Antibody mutations at the surface of Group-specific protein

The target is Group-specific protein, or possibly one domain of it. The site is a patch of helices and neighboring loops, and the binder is an antibody variable fragment. All structures and binding outcomes here come from computation, with no experiment behind them.

Target sequence: MQSTEAHMKEKQRREKIEIIFSHRVKGENFFHGYSYKWKNIVYQNYNRIQQKELEIEQLISKMEKEGIRFTQHRSLIHYPVIDFVKYIAKIYKEPLEIK

Starting antibody: VH: EVQLVQSGAEVKKPGASVKVSCKASGYTFTLYEIHWVRQAPGQGLEWIGGIFPLLDRIKYRRKFQGRVTMTADTSTSTVYMELSSLRSEDTAVYYCTRPRGPDPFSPLGYWGQGTLVTVSS VL: DVQVTQSPSSLSASVGDRVTITCRSSQSSSFESLKKRFSWYLHKPGKAPQLLIYGASTRASGVPDRFSGSGSGTDFTLTISSLQPEDFATYYCLQREYGSATFGQGTKVEIK

Predicted structure:
Amino acid sequence: MQSTEAHMKEKQRREKIEIIFSHRVKGENFFHGYSYKWKNIVYQNYNRIQQKELEIEQLISKMEKEGIRFTQHRSLIHYPVIDFVKYIAKIYKEPLEIK
Amino acid sequence: EVQLVQSGAEVKKPGASVKVSCKASGYTFTLYEIHWVRQAPGQGLEWIGGIFPLLDRIKYRRKFQGRVTMTADTSTSTVYMELSSLRSEDTAVYYCTRPRGPDPFSPLGYWGQGTLVTVSS
Amino acid sequence: DVQVTQSPSSLSASVGDRVTITCRSSQSSSFESLKKRFSWYLHKPGKAPQLLIYGASTRASGVPDRFSGSGSGTDFTLTISSLQPEDFATYYCLQREYGSATFGQGTKVEIK
């Protein structure tokens, strides 16, 4: 039992990731396919968005480049994406200004 | 042609409520936010709140929280704003307005004709 | 909550004058991140507000060339290059937020 604290930190990290990916936002039906695909793109870029290094428009463009297809007008994709980013910030208790 | 047509002028006593309607036409009603803005005599424009019918999202300015209720009726393409516990300082022209585009930061591009609400004893 | 400070509150000018109105956002973001959220409106008594400028610097359809918008940092400026008699009005900047909006206090422009 050399690092009980390290085991607890890893467990908490995994629990937060599970909570984040289980979260549903209004407008998930704006995406074709599995929700985890676009959510993973958001999650992988969260730090850049939180640090104002990436705009939501650029993130949506990344989704398109990675093959995500939309069921709605592209301008409406901003809503579920922004809501999911805000949820990640809530779970990590971090400030967020949408760029 | 996008149009926002508001209900007529209202005269109310202090303590009453008023419900102003805004009928939208010329576009797909649920895809755009509708916001309410007022101007009291001698005062500037003041944002009251907004509603996005597609996602049933509503946000009020903190000052009005607890006194304002916004609703949308998709079957009639109409938004309502109800303001309760009226005071004399609520005397104003009330506007509904729609953004130019459906994105969440779009500027307010279309405006109703305004509804005068007068609160007097 | 975002605060938007507009100045001056009023001004008097003659036809042909150059007029400058300024708004400052309390939001500590770069100009590039804020500019899409800023717009300018003209408001005359008895009429609905009219969009003049959006995206900080883009003129709305039908707005005369004498109206221009610019900005730097958190400061945004409306300029009327040659004031006309029909330009007496109150002018407002607006900052959009996600699902909300904040107006500046307004600038009443009076023609001498």

Antibody residues are marked HC (heavy chain) or LC (light chain), and unmarked residues belong to the target. Numbering is sequential along each chain. Each round makes a mutation in the reference, the best design so far, and is judged against it.

Round 1 makes HC Leu54Asn in the CDR-H2 loop, and the predicted effect is strongly negative. The leucine rests against Phe30, on a target helix. The mutant cannot be placed reliably on the target, so its contacts are unknown, but a polar amide is plausibly a poor partner for that ring. The reference stands.

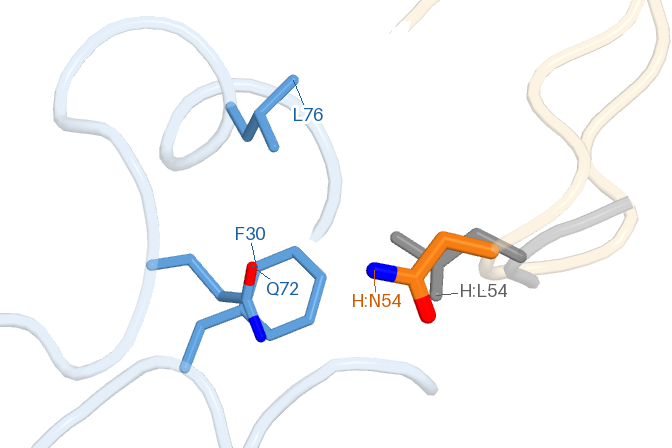
HC Leu54Asn, with the old side chain gray, the new one orange, and target Phe30, Gln72 and Leu76 blue. In every panel, a dashed line is a polar contact in that particular model; the description keeps to bonds found in a majority of the models.

In round 2, HC Phe52Leu in the same loop comes out ahead in the prediction. Phenylalanine touches Leu76 and Tyr79, whereas leucine keeps only Tyr79. The antibody also shifts: HC Arg57 meets Tyr79, LC Ser33 hydrogen-bonds to Glu55 and LC Arg37 to the Lys99 backbone, while CDR-H3 gives up contacts with Leu76 and Tyr79. The smaller side chain may allow a better overall seating. This becomes the reference.

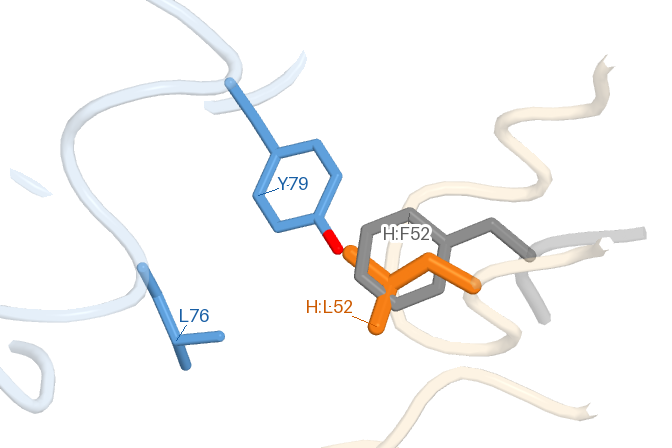
HC Phe52Leu beside target Leu76 and Tyr79.

Round 3, HC Glu33Phe in CDR-H1, is computed to be unfavorable. Glutamate hydrogen-bonds to Tyr79, while phenylalanine can only lean against it. Nonpolar contact apparently does not make up for the lost bond, and glutamate stays.

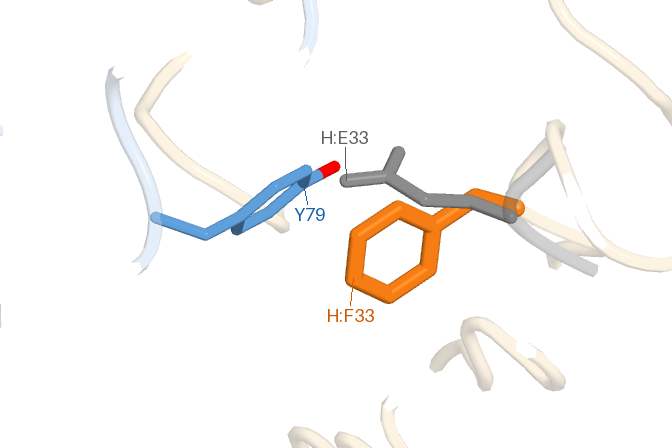
HC Glu33Phe with target Tyr79.

HC Pro102Met, in CDR-H3, gives a better predicted binder in round 4. Proline touches Ser75; the longer, flexible methionine reaches His73 and Leu76, probably covering more nonpolar surface. Elsewhere, HC Leu31 meets His73 and LC Ser28 gains a hydrogen bond to Lys52, although bonds to Lys26 and Glu55 are lost. The mutation is carried forward.

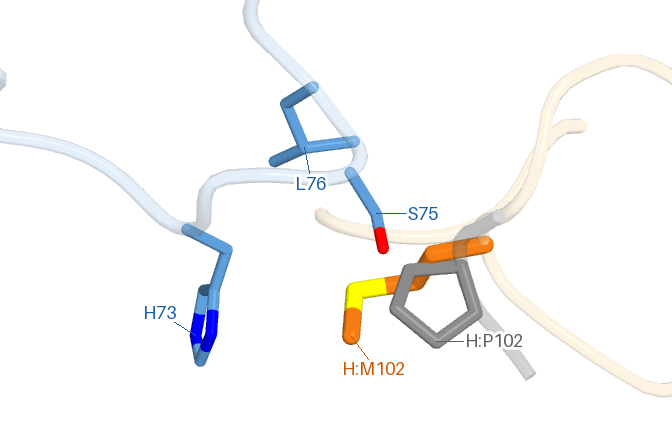
HC Pro102Met among target His73, Ser75 and Leu76.

Round 5 brings HC Leu55Thr in CDR-H2, which comes out far behind in the prediction. Leucine spans Lys26, Phe30 and Tyr79, but threonine retains only Phe30. It seems too short and polar to fill the space between the rings and the lysine, so leucine remains.

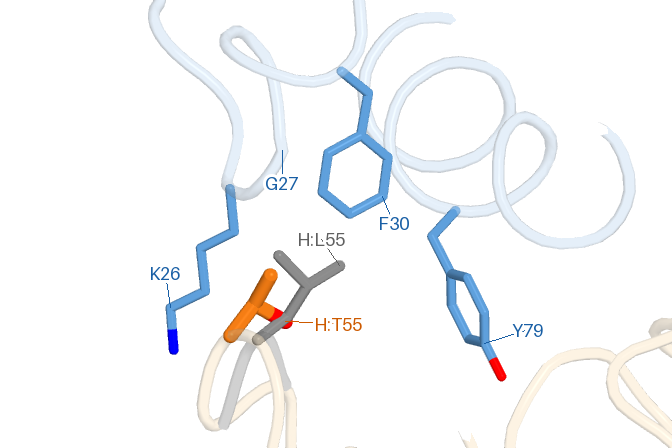
HC Leu55Thr with target Lys26, Gly27, Phe30 and Tyr79.

For HC Leu31Asn in CDR-H1, round 6, the predicted effect is positive. The position trades contact with His73 for Leu76. Meanwhile HC Pro104 settles against Tyr79 and HC Phe105 against Ile98, and CDR-L1 exchanges a hydrogen bond to Lys52 for one to Glu97, while LC Tyr98 leaves Ile56 and His78. The benefit may lie in this wider adjustment, since the amide shows no hydrogen bond to the target. The mutant is the new reference.

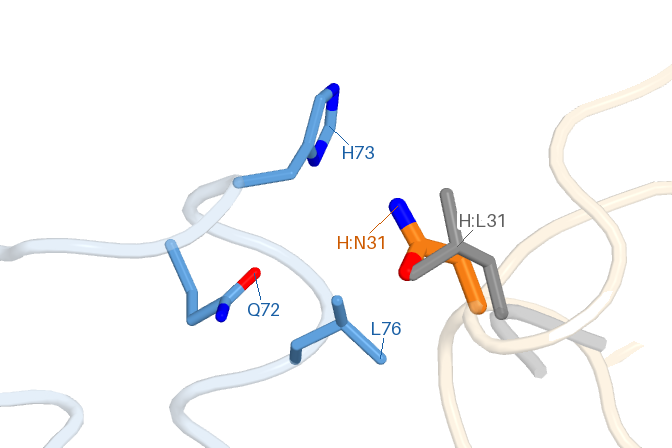
HC Leu31Asn near target Gln72, His73 and Leu76.

Round 7 makes HC Leu55Met, a poorer predicted binder. Methionine touches Lys26, Phe30 and Tyr79 just as leucine does, so the contacts do not explain the result. Leucine's branched, less flexible shape may simply fit better, and it is retained.

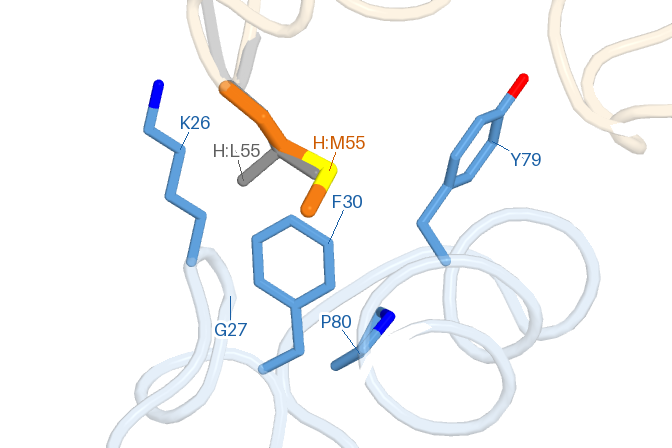
HC Leu55Met amid target Lys26, Gly27, Phe30, Tyr79 and Pro80.

In round 8, LC Tyr98Leu in CDR-L3 is computed to be unfavorable. Tyrosine lies along a helix, against Tyr79, Ile82, Asp83 and Lys86, and hydrogen-bonds to Asp83 and the Tyr79 backbone. Leucine keeps only nonpolar contact with Tyr79 and Ile82, and CDR-H3 loses contacts with Tyr79 and Ile98. Both the ring's reach and its hydroxyl appear useful. The reference is unchanged.

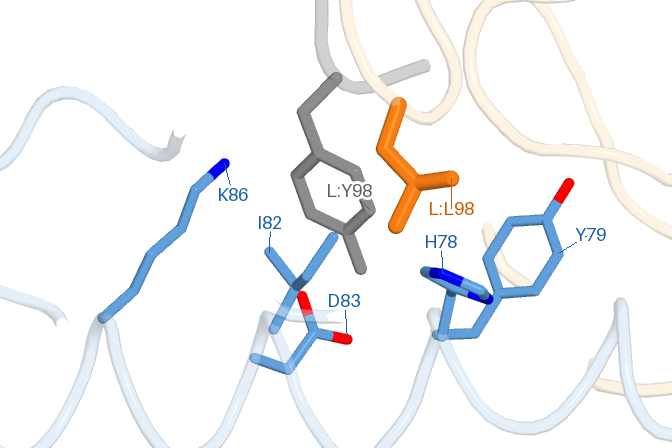
LC Tyr98Leu alongside target His78, Tyr79, Ile82, Asp83 and Lys86.

HC Phe105Leu, in CDR-H3, comes out behind in the prediction for round 9. Phenylalanine reaches Ile98, whereas leucine finds no lasting partner. The light chain gains contacts with Lys99, but LC Tyr98 lets go of Tyr79, suggesting that the phenylalanine also helps position other interface residues. The mutation is dropped.

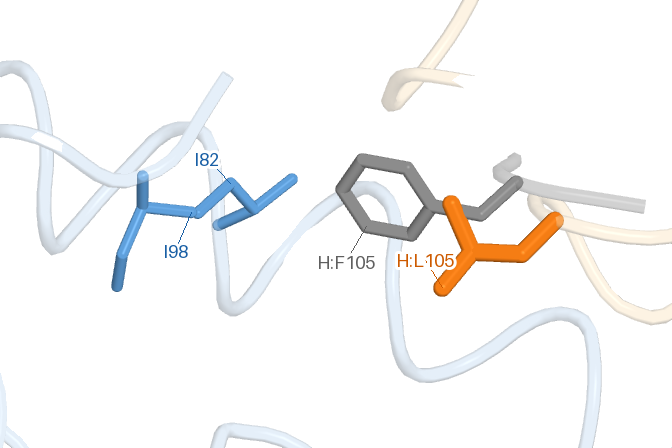
HC Phe105Leu with target Ile82 and Ile98.

Round 10 introduces LC Arg37Tyr in CDR-L1, and it is computed to be favorable. Arginine hydrogen-bonds to the Ile98 backbone; tyrosine has no consistent target contact, and HC Phe105 also leaves Ile98. Direct contacts therefore do not account for the gain. However, HC Arg57 no longer sits close to Lys86, which may ease repulsion between positive charges. Tyrosine joins the reference.

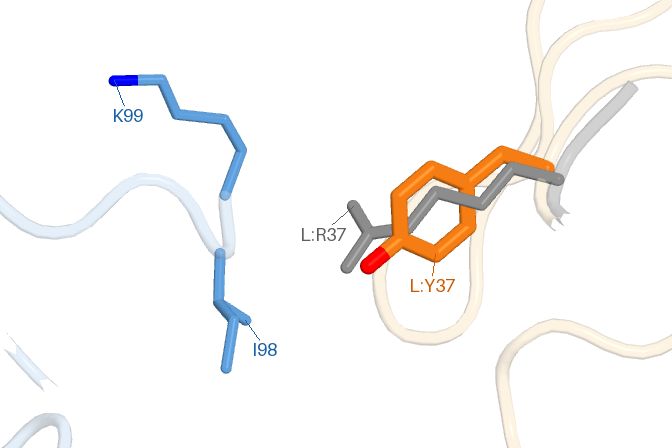
LC Arg37Tyr near target Ile98 and Lys99.

With HC Leu55Val in round 11, the predicted effect is negative. Valine holds on to Lys26 and Phe30 but loses leucine's contact with Tyr79 and its backbone hydrogen bond to Lys26. Taken with threonine and methionine, this suggests that length and shape matter here as well as nonpolar character. Leucine stays.

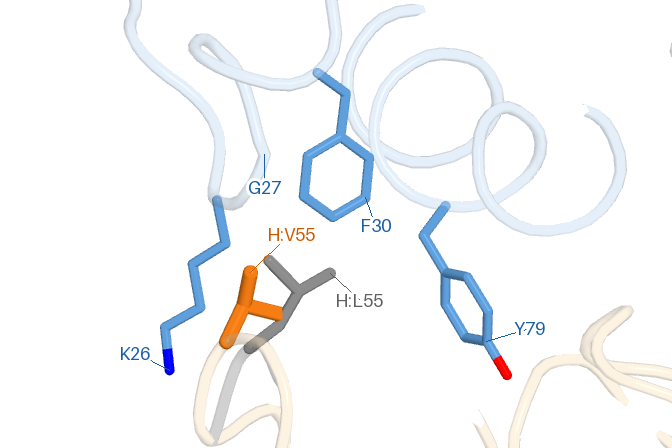
HC Leu55Val beside target Lys26, Gly27, Phe30 and Tyr79.

Round 12, HC Phe105Ile, yields a much poorer predicted binder. In the current reference the phenylalanine sits against Ile82, and isoleucine fails to engage the target steadily. As in round 9, LC Tyr98 loses its hold on Tyr79; HC Leu54 also parts from Leu76. New light-chain contacts with Lys99 and Glu55 evidently do not compensate. Neither aliphatic side chain seems able to replace the ring, which is kept.

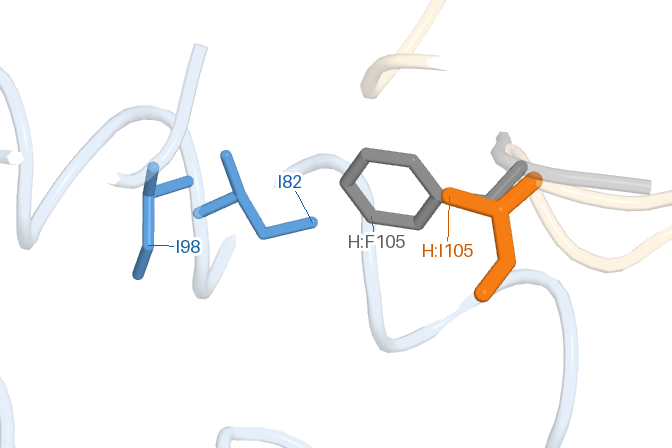
HC Phe105Ile with target Ile82 and Ile98.

In round 13, LC Ser28Asn in CDR-L1 is computed to be about neutral. Both small polar residues only graze Glu97, so there is probably little to gain or lose. The reference keeps serine.

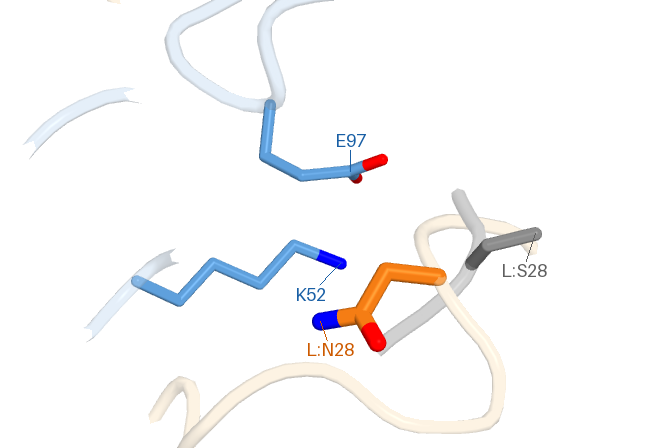
LC Ser28Asn near target Lys52 and Glu97.

Round 14 restores a starting residue with HC Met102Pro and comes out behind in the prediction. Proline touches Ser75 and Leu76 but misses His73, which methionine reaches, and HC Leu54 loses Leu76. This agrees with round 4 in a different background, and methionine remains.

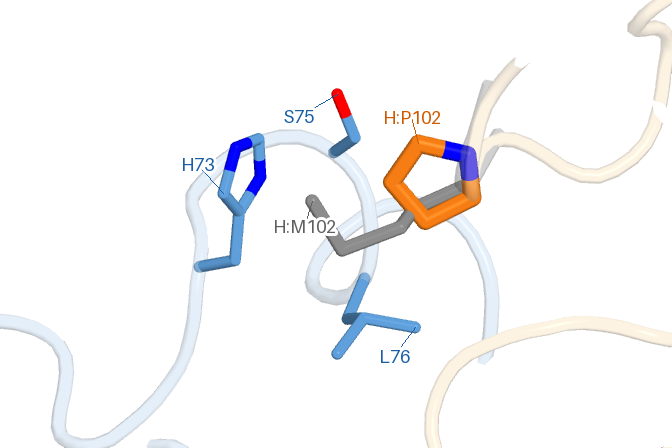
HC Met102Pro among target His73, Ser75 and Leu76.

LC Tyr98His, in round 15, has a negative predicted effect. Histidine keeps Ile82 and Ile98 and turns to Lys99, hydrogen-bonding to its backbone, but gives up Tyr79, Asp83 and Lys86. HC Arg57 also returns to the vicinity of Lys86. Bonds to this loop apparently cannot replace tyrosine's bonds to the helix, so the reference stands.

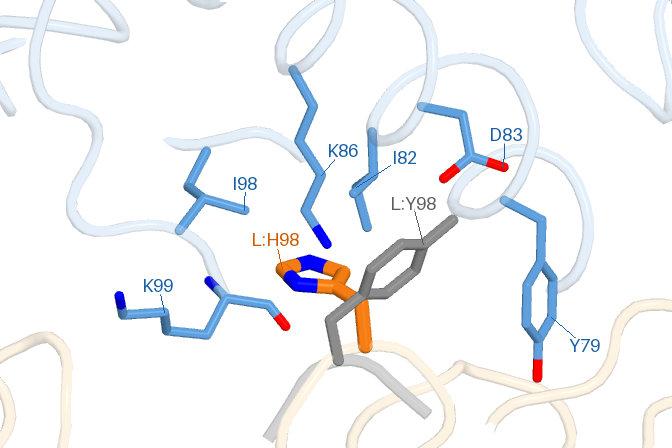
LC Tyr98His with target Tyr79, Ile82, Asp83, Lys86, Ile98 and Lys99.

Round 16 makes HC Asp103Asn in CDR-H3, which comes out roughly level in the prediction. Either residue merely brushes Ser75, His78 and Tyr79, so the negative charge seems to matter little. Aspartate is retained.

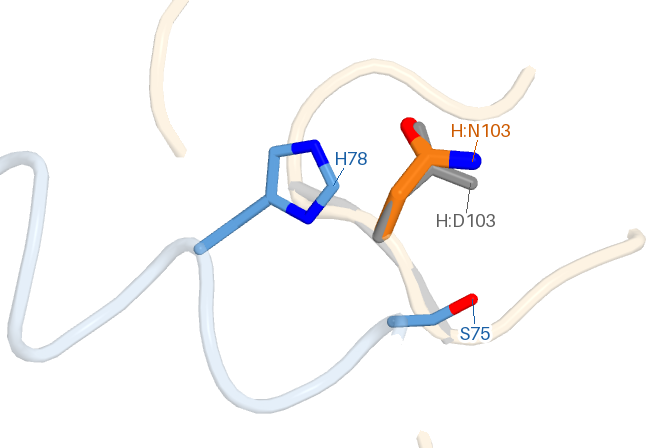
HC Asp103Asn beside target Ser75 and His78.

The best design overall is the reference from round 10, carrying HC Leu31Asn, HC Phe52Leu, HC Pro102Met and LC Arg37Tyr. It is a far better predicted binder than the start, and its interface is modelled with confidence.

Final antibody: VH: EVQLVQSGAEVKKPGASVKVSCKASGYTFTNYEIHWVRQAPGQGLEWIGGILPLLDRIKYRRKFQGRVTMTADTSTSTVYMELSSLRSEDTAVYYCTRPRGMDPFSPLGYWGQGTLVTVSS VL: DVQVTQSPSSLSASVGDRVTITCRSSQSSSFESLKKYFSWYLHKPGKAPQLLIYGASTRASGVPDRFSGSGSGTDFTLTISSLQPEDFATYYCLQREYGSATFGQGTKVEIK

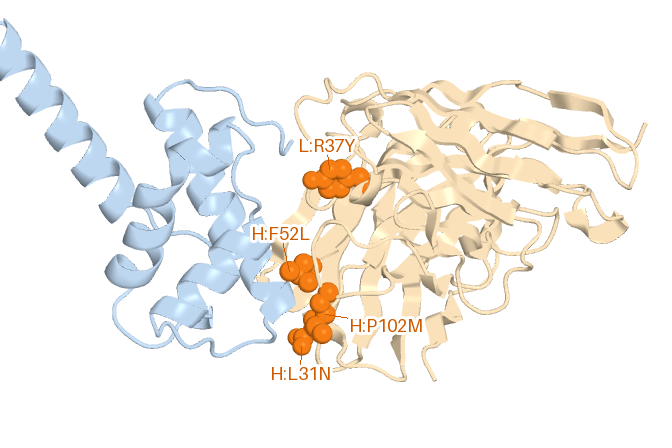
The final complex, with the target pale blue, the antibody pale orange, and side chains that differ from the start as orange spheres.

The predictions favor a binder that surrounds Tyr79 and follows its helix. HC Glu33 supplies a hydrogen bond to Tyr79, HC Arg57 forms a salt bridge with Asp83, and LC Tyr98 combines a broad ring with hydrogen bonds to both residues. Around Phe30 they favor nonpolar HC Leu54 and HC Leu55, the latter also reaching Lys26 and Tyr79. They prefer leucine to a bulkier ring at HC 52, a long methionine toward His73 and Leu76 at HC 102, and an aromatic ring near Ile82 at HC 105. HC Asn31 and LC Tyr37 are also favored, perhaps indirectly.

They disfavor asparagine at HC 54, shorter or more flexible side chains at HC 55, aliphatic replacements at HC 105, and mutations that remove the hydrogen bonds from HC 33 or LC 98 to the helix. Crowding positive charge near Lys86 may also be worth avoiding, while conservative changes at the lightly engaged LC 28 and HC 103 make little predicted difference.